The starting design is a nanobody modelled against a mobile element protein from Candidatus Enterovibrio escacola. Every structure here, and every effect of a sequence change, is a computed prediction rather than a measurement.

Target, possibly one domain of the protein: METFTLDIDNAPNVRFTGERVANAASFDNQSIGSSYNGQTGRWTELSLYKTKGGKFICHQVGRTRRQDERDRFSGKVSETLEEVKEFFGHRWLSKELYAEASIDDVVEVE

Starting nanobody: QVQLVETGGGLVQPGGSLRLSCTASGFSLSTYPTTWYRQAPGKQRELVAVISRLGIYINYTDSVRGRFTISRDNTKNMVYLQMNSLKPEDTAVYYCNVVSRESWGQGTQVTVSS

Predicted starting complex, target first:
Amino acid sequence: METFTLDIDNAPNVRFTGERVANAASFDNQSIGSSYNGQTGRWTELSLYKTKGGKFICHQVGRTRRQDERDRFSGKVSETLEEVKEFFGHRWLSKELYAEASIDDVVEVE
Amino acid sequence: QVQLVETGGGLVQPGGSLRLSCTASGFSLSTYPTTWYRQAPGKQRELVAVISRLGIYINYTDSVRGRFTISRDNTKNMVYLQMNSLKPEDTAVYYCNVVSRESWGQGTQVTVSS
Repeated sequence: METFTLDIDNAPNVRFTGERVANAASFDNQSIGSSYNGQTGRWTELSLYKTKGGKFICHQVGRTRRQDERDRFSGKVSETLEEVKEFFGHRWLSKELYAEASIDDVVEVE
Repeated sequence: QVQLVETGGGLVQPGGSLRLSCTASGFSLSTYPTTWYRQAPGKQRELVAVISRLGIYINYTDSVRGRFTISRDNTKNMVYLQMNSLKPEDTAVYYCNVVSRESWGQGTQVTVSS
């Protein structure tokens, strides 16, 4: 158990005691299916935490290496895994996060 | 010192194969997604292939799709690029890179000529 303080743009910081249960990072390039000549200097980091009190903390960072930009921070305190999935969505980066967290990203269909 | 190390390049005839390897000193490659780039003389560096940390997402630039295969073995701290059916236009210095790095290693030279 560890105490975390997370930045969120245009919102109060979020402080809690808990653990980071998963993280994922994207690539720093824009496109793969075309001739692309290098790094963009930007990527996305996702983190999922579980608090001592049993809540989830969702955190996303838009990272930048570019001189004239700043990192972008977003997040949400979530009560349920459904809310966690609503925040992160179902793209490949989120699915890597869910895999590490042992979260099933499944819709049951009869 | 934190470094990415590429190996496995060489001289090969058209239609041949090479297997490139990427490893890291000073950090674990298995905690990051990994990208292969290449740069031919007088050209801009271009993206070749990507693999996510867990391998759930893999993709390739169109000119190598079906000929190159990216893979990883996280227990060995290795990422690979298997290059088959090589063509003269594949001649370049090949680099691996991870999202958090600003600097490039020396790369490994691949030369395809008859």

Numbering is sequential along each chain, not by an antibody scheme, and residues are the binder's unless assigned to the target.

CDR2 wraps around target E96, a helix residue, hydrogen bonding to it through the S52 side chain and the backbone of R53 to I56. R53 also forms a salt bridge with target E100. Nearby, P33, V50, Y57 and V99 surround target F27, while L47 and N59 rest on target I32. CDR3 meets target R65, and framework W104 lies against target Q39. This design is the first running best, and each candidate is built from and compared with the running best of the moment.

The first candidate is L54->E, at a leucine that lies against target E96. It is predicted to bind far worse, and no reliable pose emerges. A carboxylate probably repels the acidic target residues E96 and E100.

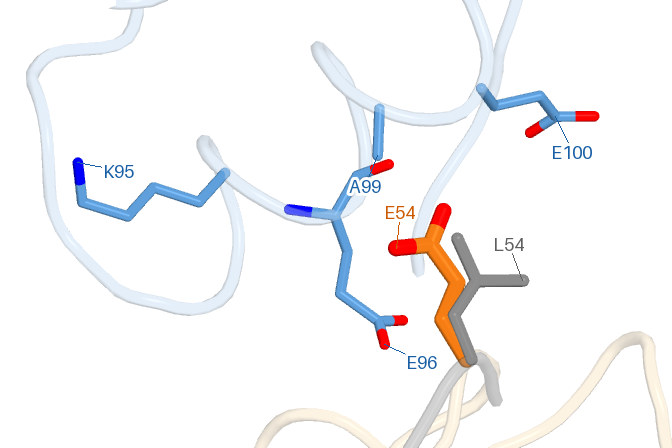
L54->E, overlaid on the earlier pose, with the old side chain gray, the new one orange, and target K95, E96, A99 and E100 blue. Each close-up shows one of several predicted models, with close polar atoms joined by dashes; the discussion ignores those that don't recur across predictions.

I56->G + Y57->I replaces an isoleucine touching target E96 and a tyrosine spanning target F27 and W92. The pair is predicted to bind much worse, with its placement uncertain. Lost aromatic packing or a floppier loop could each be responsible.

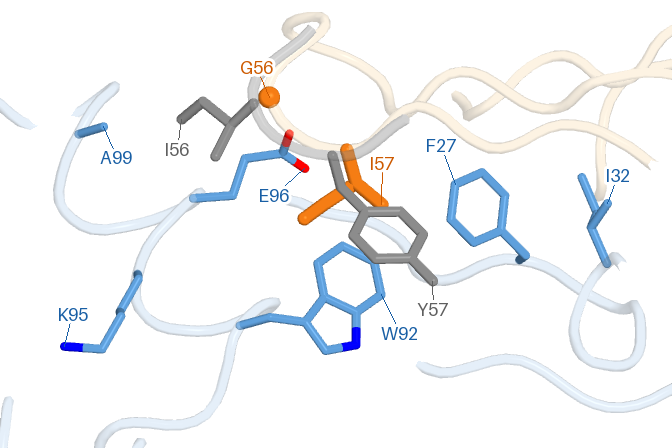
I56->G + Y57->I near target F27, W92 and E96.

S52->T + Y57->F adds a methyl group to the serine bonded to target E96 and strips the hydroxyl from the ring on target F27 and W92. Conservative as that looks, the candidate is predicted to bind far worse and cannot be placed reliably. Threonine may crowd the loop, or the tyrosine hydroxyl may matter.

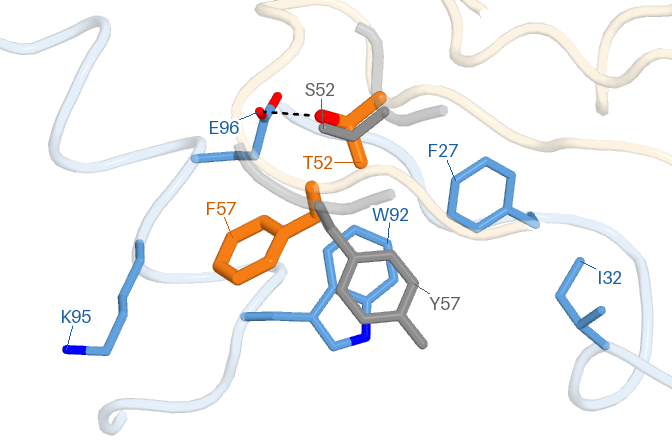
S52->T + Y57->F beside target F27, W92 and E96.

In I58->T + R101->G, the isoleucine has no lasting target contact and the arginine only grazes target R65. This candidate is predicted to bind worse. Neither position gains a contact, and I56 stops packing against target E96. Glycine may loosen CDR3, but the contacts do not settle the cause.

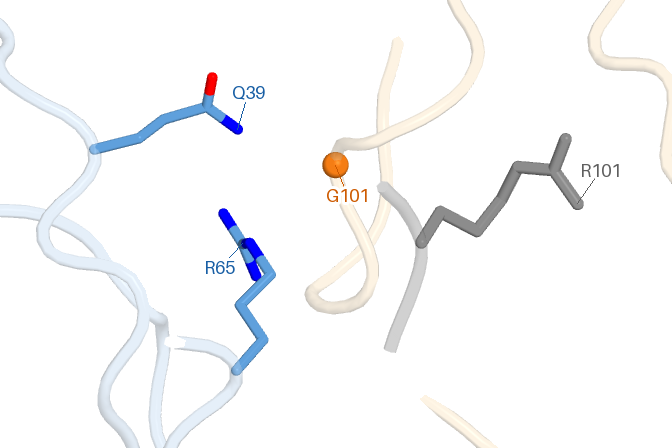
R101->G with target Q39 and R65.

S52->K + R53->K changes two partners of target E96, the arginine also reaching target N23 and E100. Predicted binding is far worse, with no dependable pose. One plausible cause is that lysine cannot fit where the small serine sits.

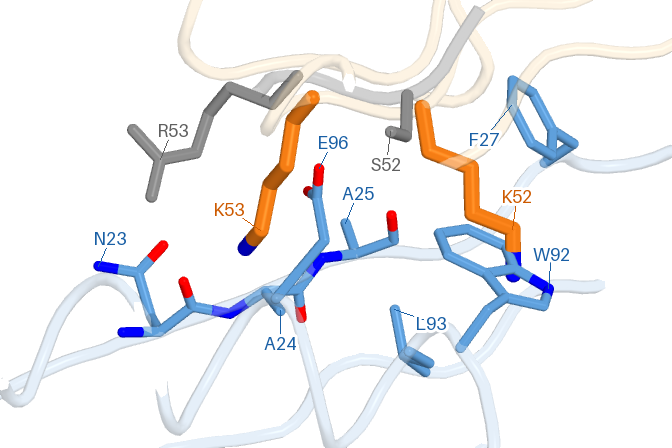
S52->K + R53->K, overlaid near target N23, W92 and E96.

G55->L + E102->K alters a glycine whose backbone bonds to target E96 and a glutamate that forms a salt bridge with target R65. The result is predicted to bind worse. L55 keeps the backbone bond, but K102 hardly reaches target R65. Repulsion between positive charges is a likely cost, though leucine's bulk may contribute.

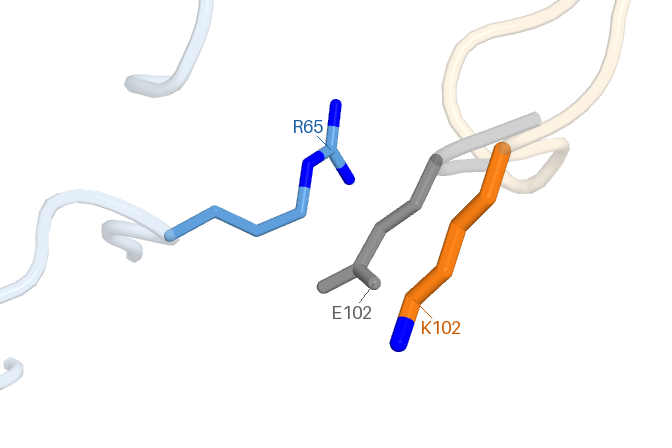
E102->K next to target R65.

T35->K + V50->Y replaces a threonine at the fringe of target F27 and N29 and a valine seated on target F27 and I32. It is predicted to bind much worse, and its position becomes unclear. Both new side chains are larger and may overfill this hydrophobic patch.

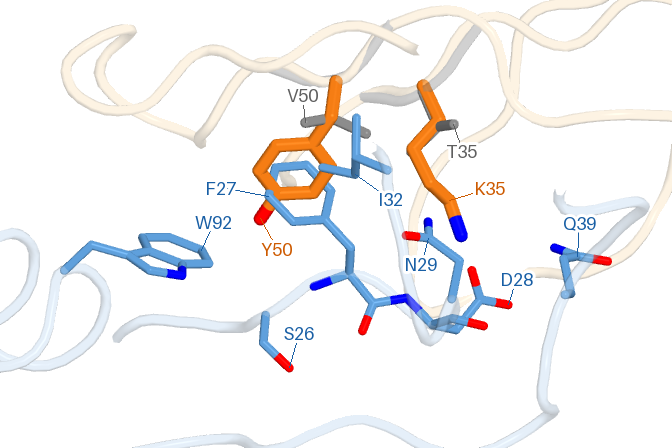
T35->K + V50->Y, overlaid near target F27, N29 and I32.

P33->S + I56->G removes the proline on target A25 and F27 along with the isoleucine against target E96. The candidate is predicted to bind far worse and lacks a trustworthy pose. Both swaps trade nonpolar surface for flexibility, which probably leaves the loops less ready to bind.

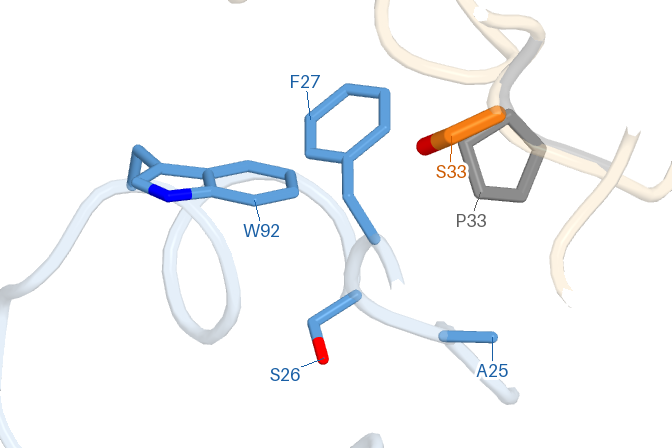
P33->S, overlaid beside target A25 and F27.

G55->A + R101->M revisits the glycine bonded to target E96 and the arginine brushing target R65. This pair is predicted to bind better and becomes the running best. Both positions keep their contacts, and L47 gains packing against target N37. Alanine may steady the turn, or methionine may relieve repulsion from target R65; neither swap is tested alone.

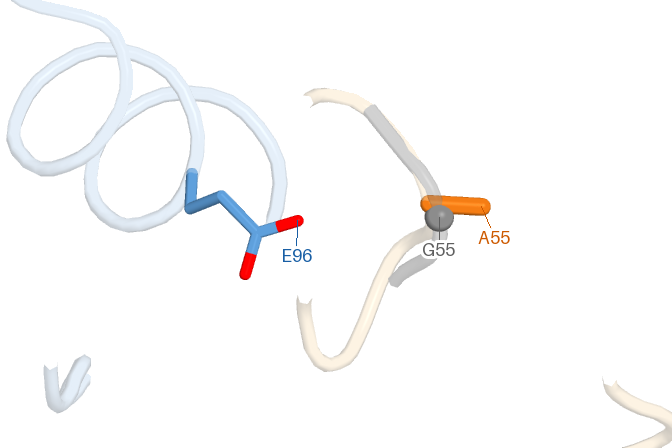
G55->A at target E96.

With A55 and M101 carried forward, L54->G + S100->D changes the leucine on target E96 and a serine just reaching target R65. It is predicted to bind far worse, with no clear docking arrangement. Losing leucine's cover over the helix is a plausible cause, though the aspartate may also hurt.

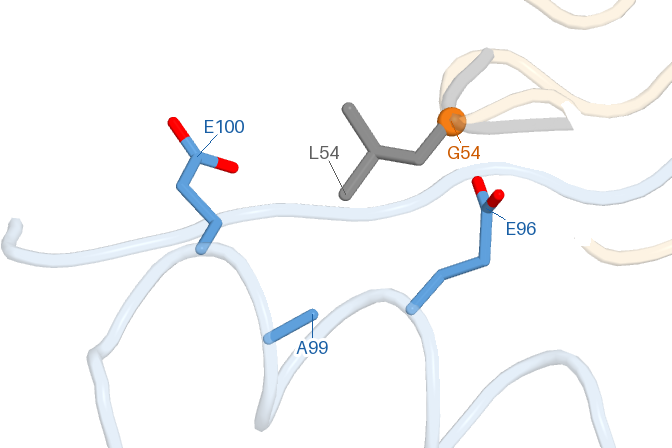
L54->G, overlaid near target E96, A99 and E100.

I51->V + I56->D replaces one isoleucine that skims target F27 and another that leans on target E96. The prediction is for much worse binding, without a reliable pose. The aspartate is suspect because it brings negative charge close to the target's glutamate.

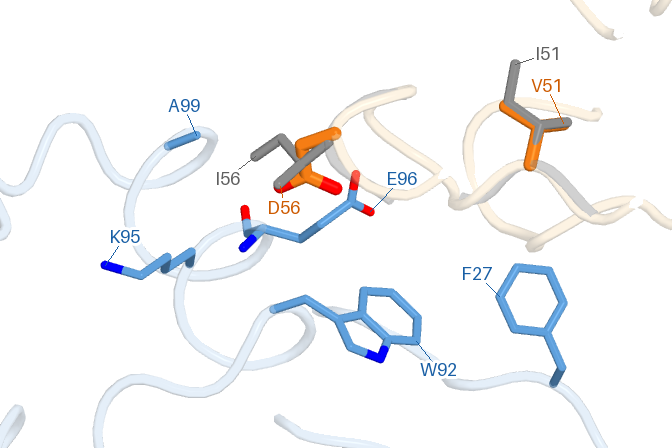
I51->V + I56->D, overlaid near target F27 and E96.

P33->A + I56->Y shrinks the residue on target A25 and F27 and enlarges the one on target E96. This candidate is predicted to bind far worse. Y56 adds contact with target A99, but A33 loses target A25, and S52 no longer packs against target E96. The extra contact apparently cannot make up for a disturbed fit.

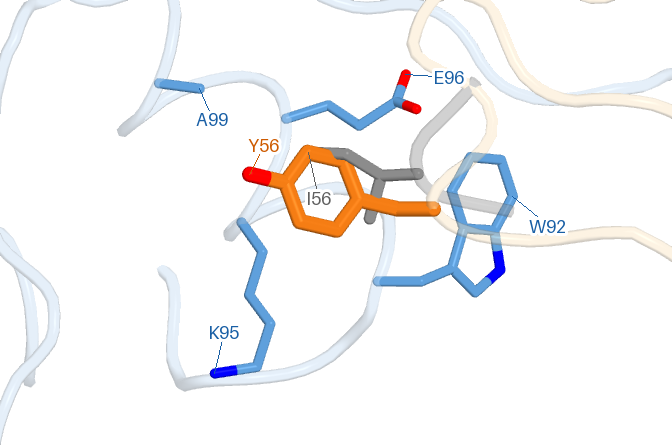
I56->Y among target W92, K95, E96 and A99.

Y57->I now comes alone, replacing the ring across target F27 and W92. It is predicted to bind far worse. Isoleucine retains only target W92, while R53 loses its bond to target N23, and S52 packing and the A55 bond to target E96 disappear. The ring therefore seems to position the whole loop.

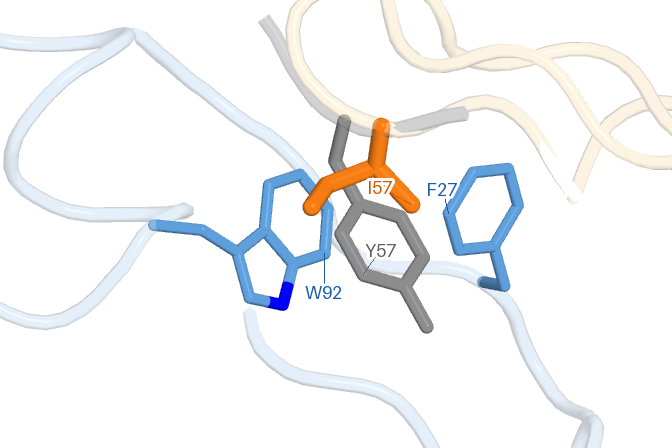
Y57->I against target F27 and W92.

R53->K changes the arginine that bonds to the backbone of target N23 and to target E96 and E100. The swap is predicted to bind better and joins the running best. Lysine preserves those interactions and adds a hydrogen bond to the side chain of target N23, which probably explains the gain. This also points to S52->K as the trouble in the earlier pair.

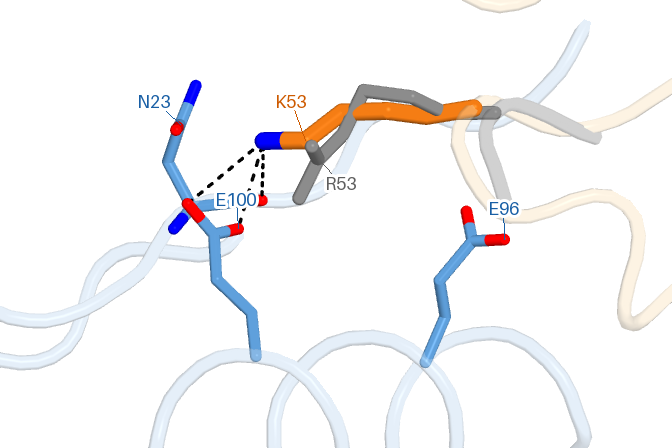
R53->K with target N23, E96 and E100.

K53->R + S100->G reverses that swap beside target N23 and trims the serine grazing target R65. It is predicted to bind about as well, so the running best stands. R53 loses both bonds to target N23, while the G100 backbone bonds to target D28 and R65. Among other shifts, E102 regains a salt bridge with target R65 and V99 loses its bond there. Gains and losses may simply cancel.

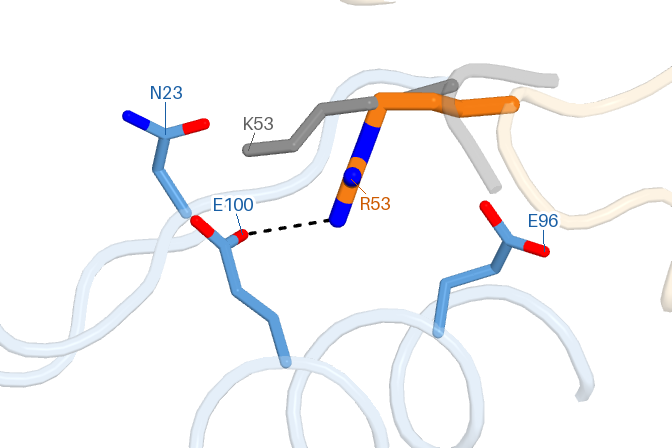
K53->R with target N23, E96 and E100.

P33->E + A55->P replaces the proline on target A25 and F27 and an alanine now only lightly touching target E96. The pair is predicted to bind much worse, and no convincing pose forms. Glutamate would put charge on a nonpolar surface, while proline could distort the CDR2 turn.

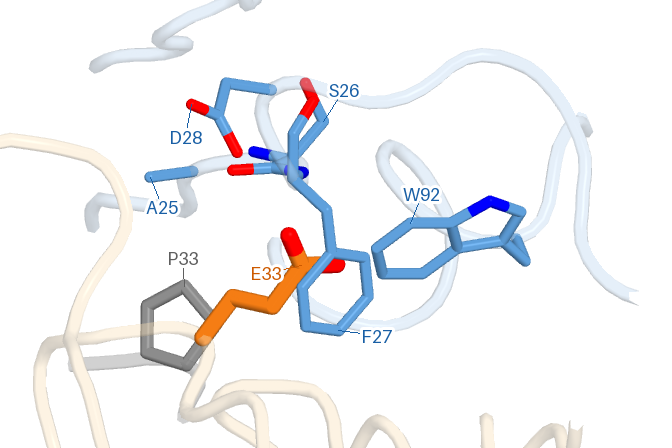
P33->E, overlaid near target A25, F27 and D28.

L54->F + Y57->I changes the leucine, which now covers target E96, A99 and E100, and the tyrosine on target F27 and W92. It is predicted to bind far worse and has no settled placement. Since Y57->I is damaging alone, this says little about phenylalanine.

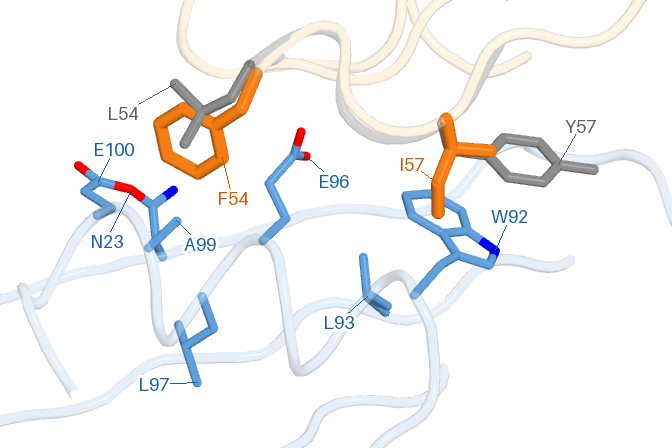
L54->F + Y57->I, overlaid near target W92, E96 and E100.

S52->D + L54->Y replaces the serine on target W92 and E96 and that same helix-covering leucine. Binding is predicted to be far worse, with the pose in doubt. Aspartate would set an acid against target E96 in place of a hydrogen bond donor, and tyrosine may be too bulky.

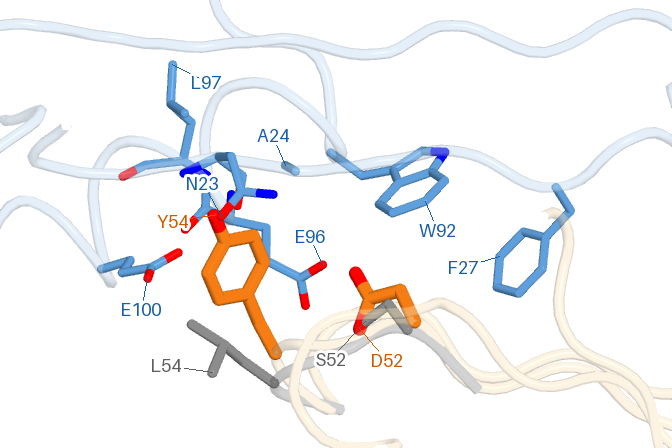
S52->D + L54->Y, overlaid near target W92, E96 and E100.

I58->T + E102->D changes an isoleucine with no consistent target contact and a glutamate that by now only brushes target R65. The candidate is predicted to bind better and becomes the running best. Neither new residue adds a contact, but the S100 backbone gains a bond to target R65, while I56 loses its packing on target E96. As I58->T also appears in a weaker candidate, the shorter acid may be helping CDR3 settle, though its effect is not isolated.

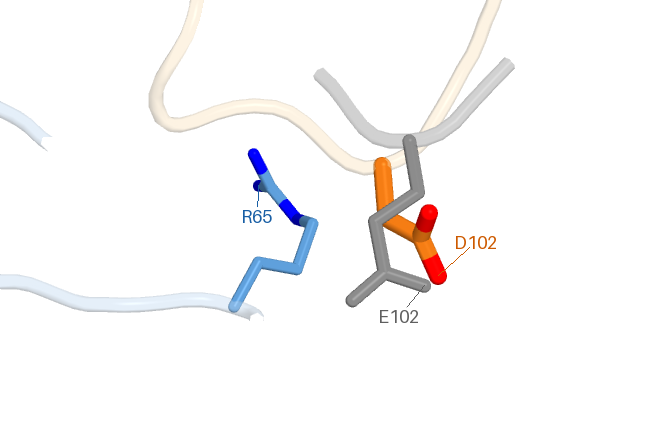
E102->D beside target R65.

That candidate is the overall best. It carries R53->K + G55->A + I58->T + R101->M + E102->D and is predicted to bind far better than the starting design, with a confidently modelled interface.

Final nanobody: QVQLVETGGGLVQPGGSLRLSCTASGFSLSTYPTTWYRQAPGKQRELVAVISKLAIYTNYTDSVRGRFTISRDNTKNMVYLQMNSLKPEDTAVYYCNVVSMDSWGQGTQVTVSS

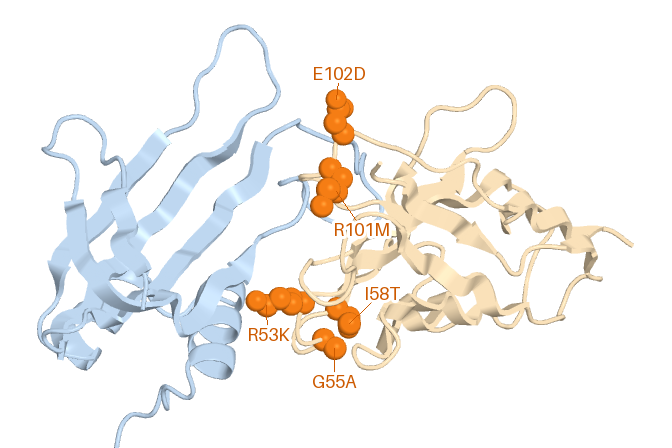
The final complex, with the target pale blue, the binder pale orange and side chains that differ from the start as orange spheres.

Against this target, the predictions favor a CDR2 that cradles target E96, with a small hydrogen bond donor, serine, at 52 and leucine at 54. Position 53 suits a positive residue facing target E100, preferably lysine, which also bonds to target N23. Alanine fits at 55, and every candidate that replaces I56 fares much worse, though always with a second swap. The target's hydrophobic patch of F27, I32 and W92 is best served by P33, V50 and Y57, with the clearest evidence for the tyrosine. Around target R65, the best model uses backbone hydrogen bonds from positions 99 to 101, with neutral methionine at 101 and a short acid at 102.

The predictions argue against acids at 52, 54 or 56 near the acidic helix, glycine in place of the CDR2 packing residues, bulk or charge around target F27, and positive charge beside target R65. These warnings rest on paired swaps, so each is less certain than the preference for K53 and Y57.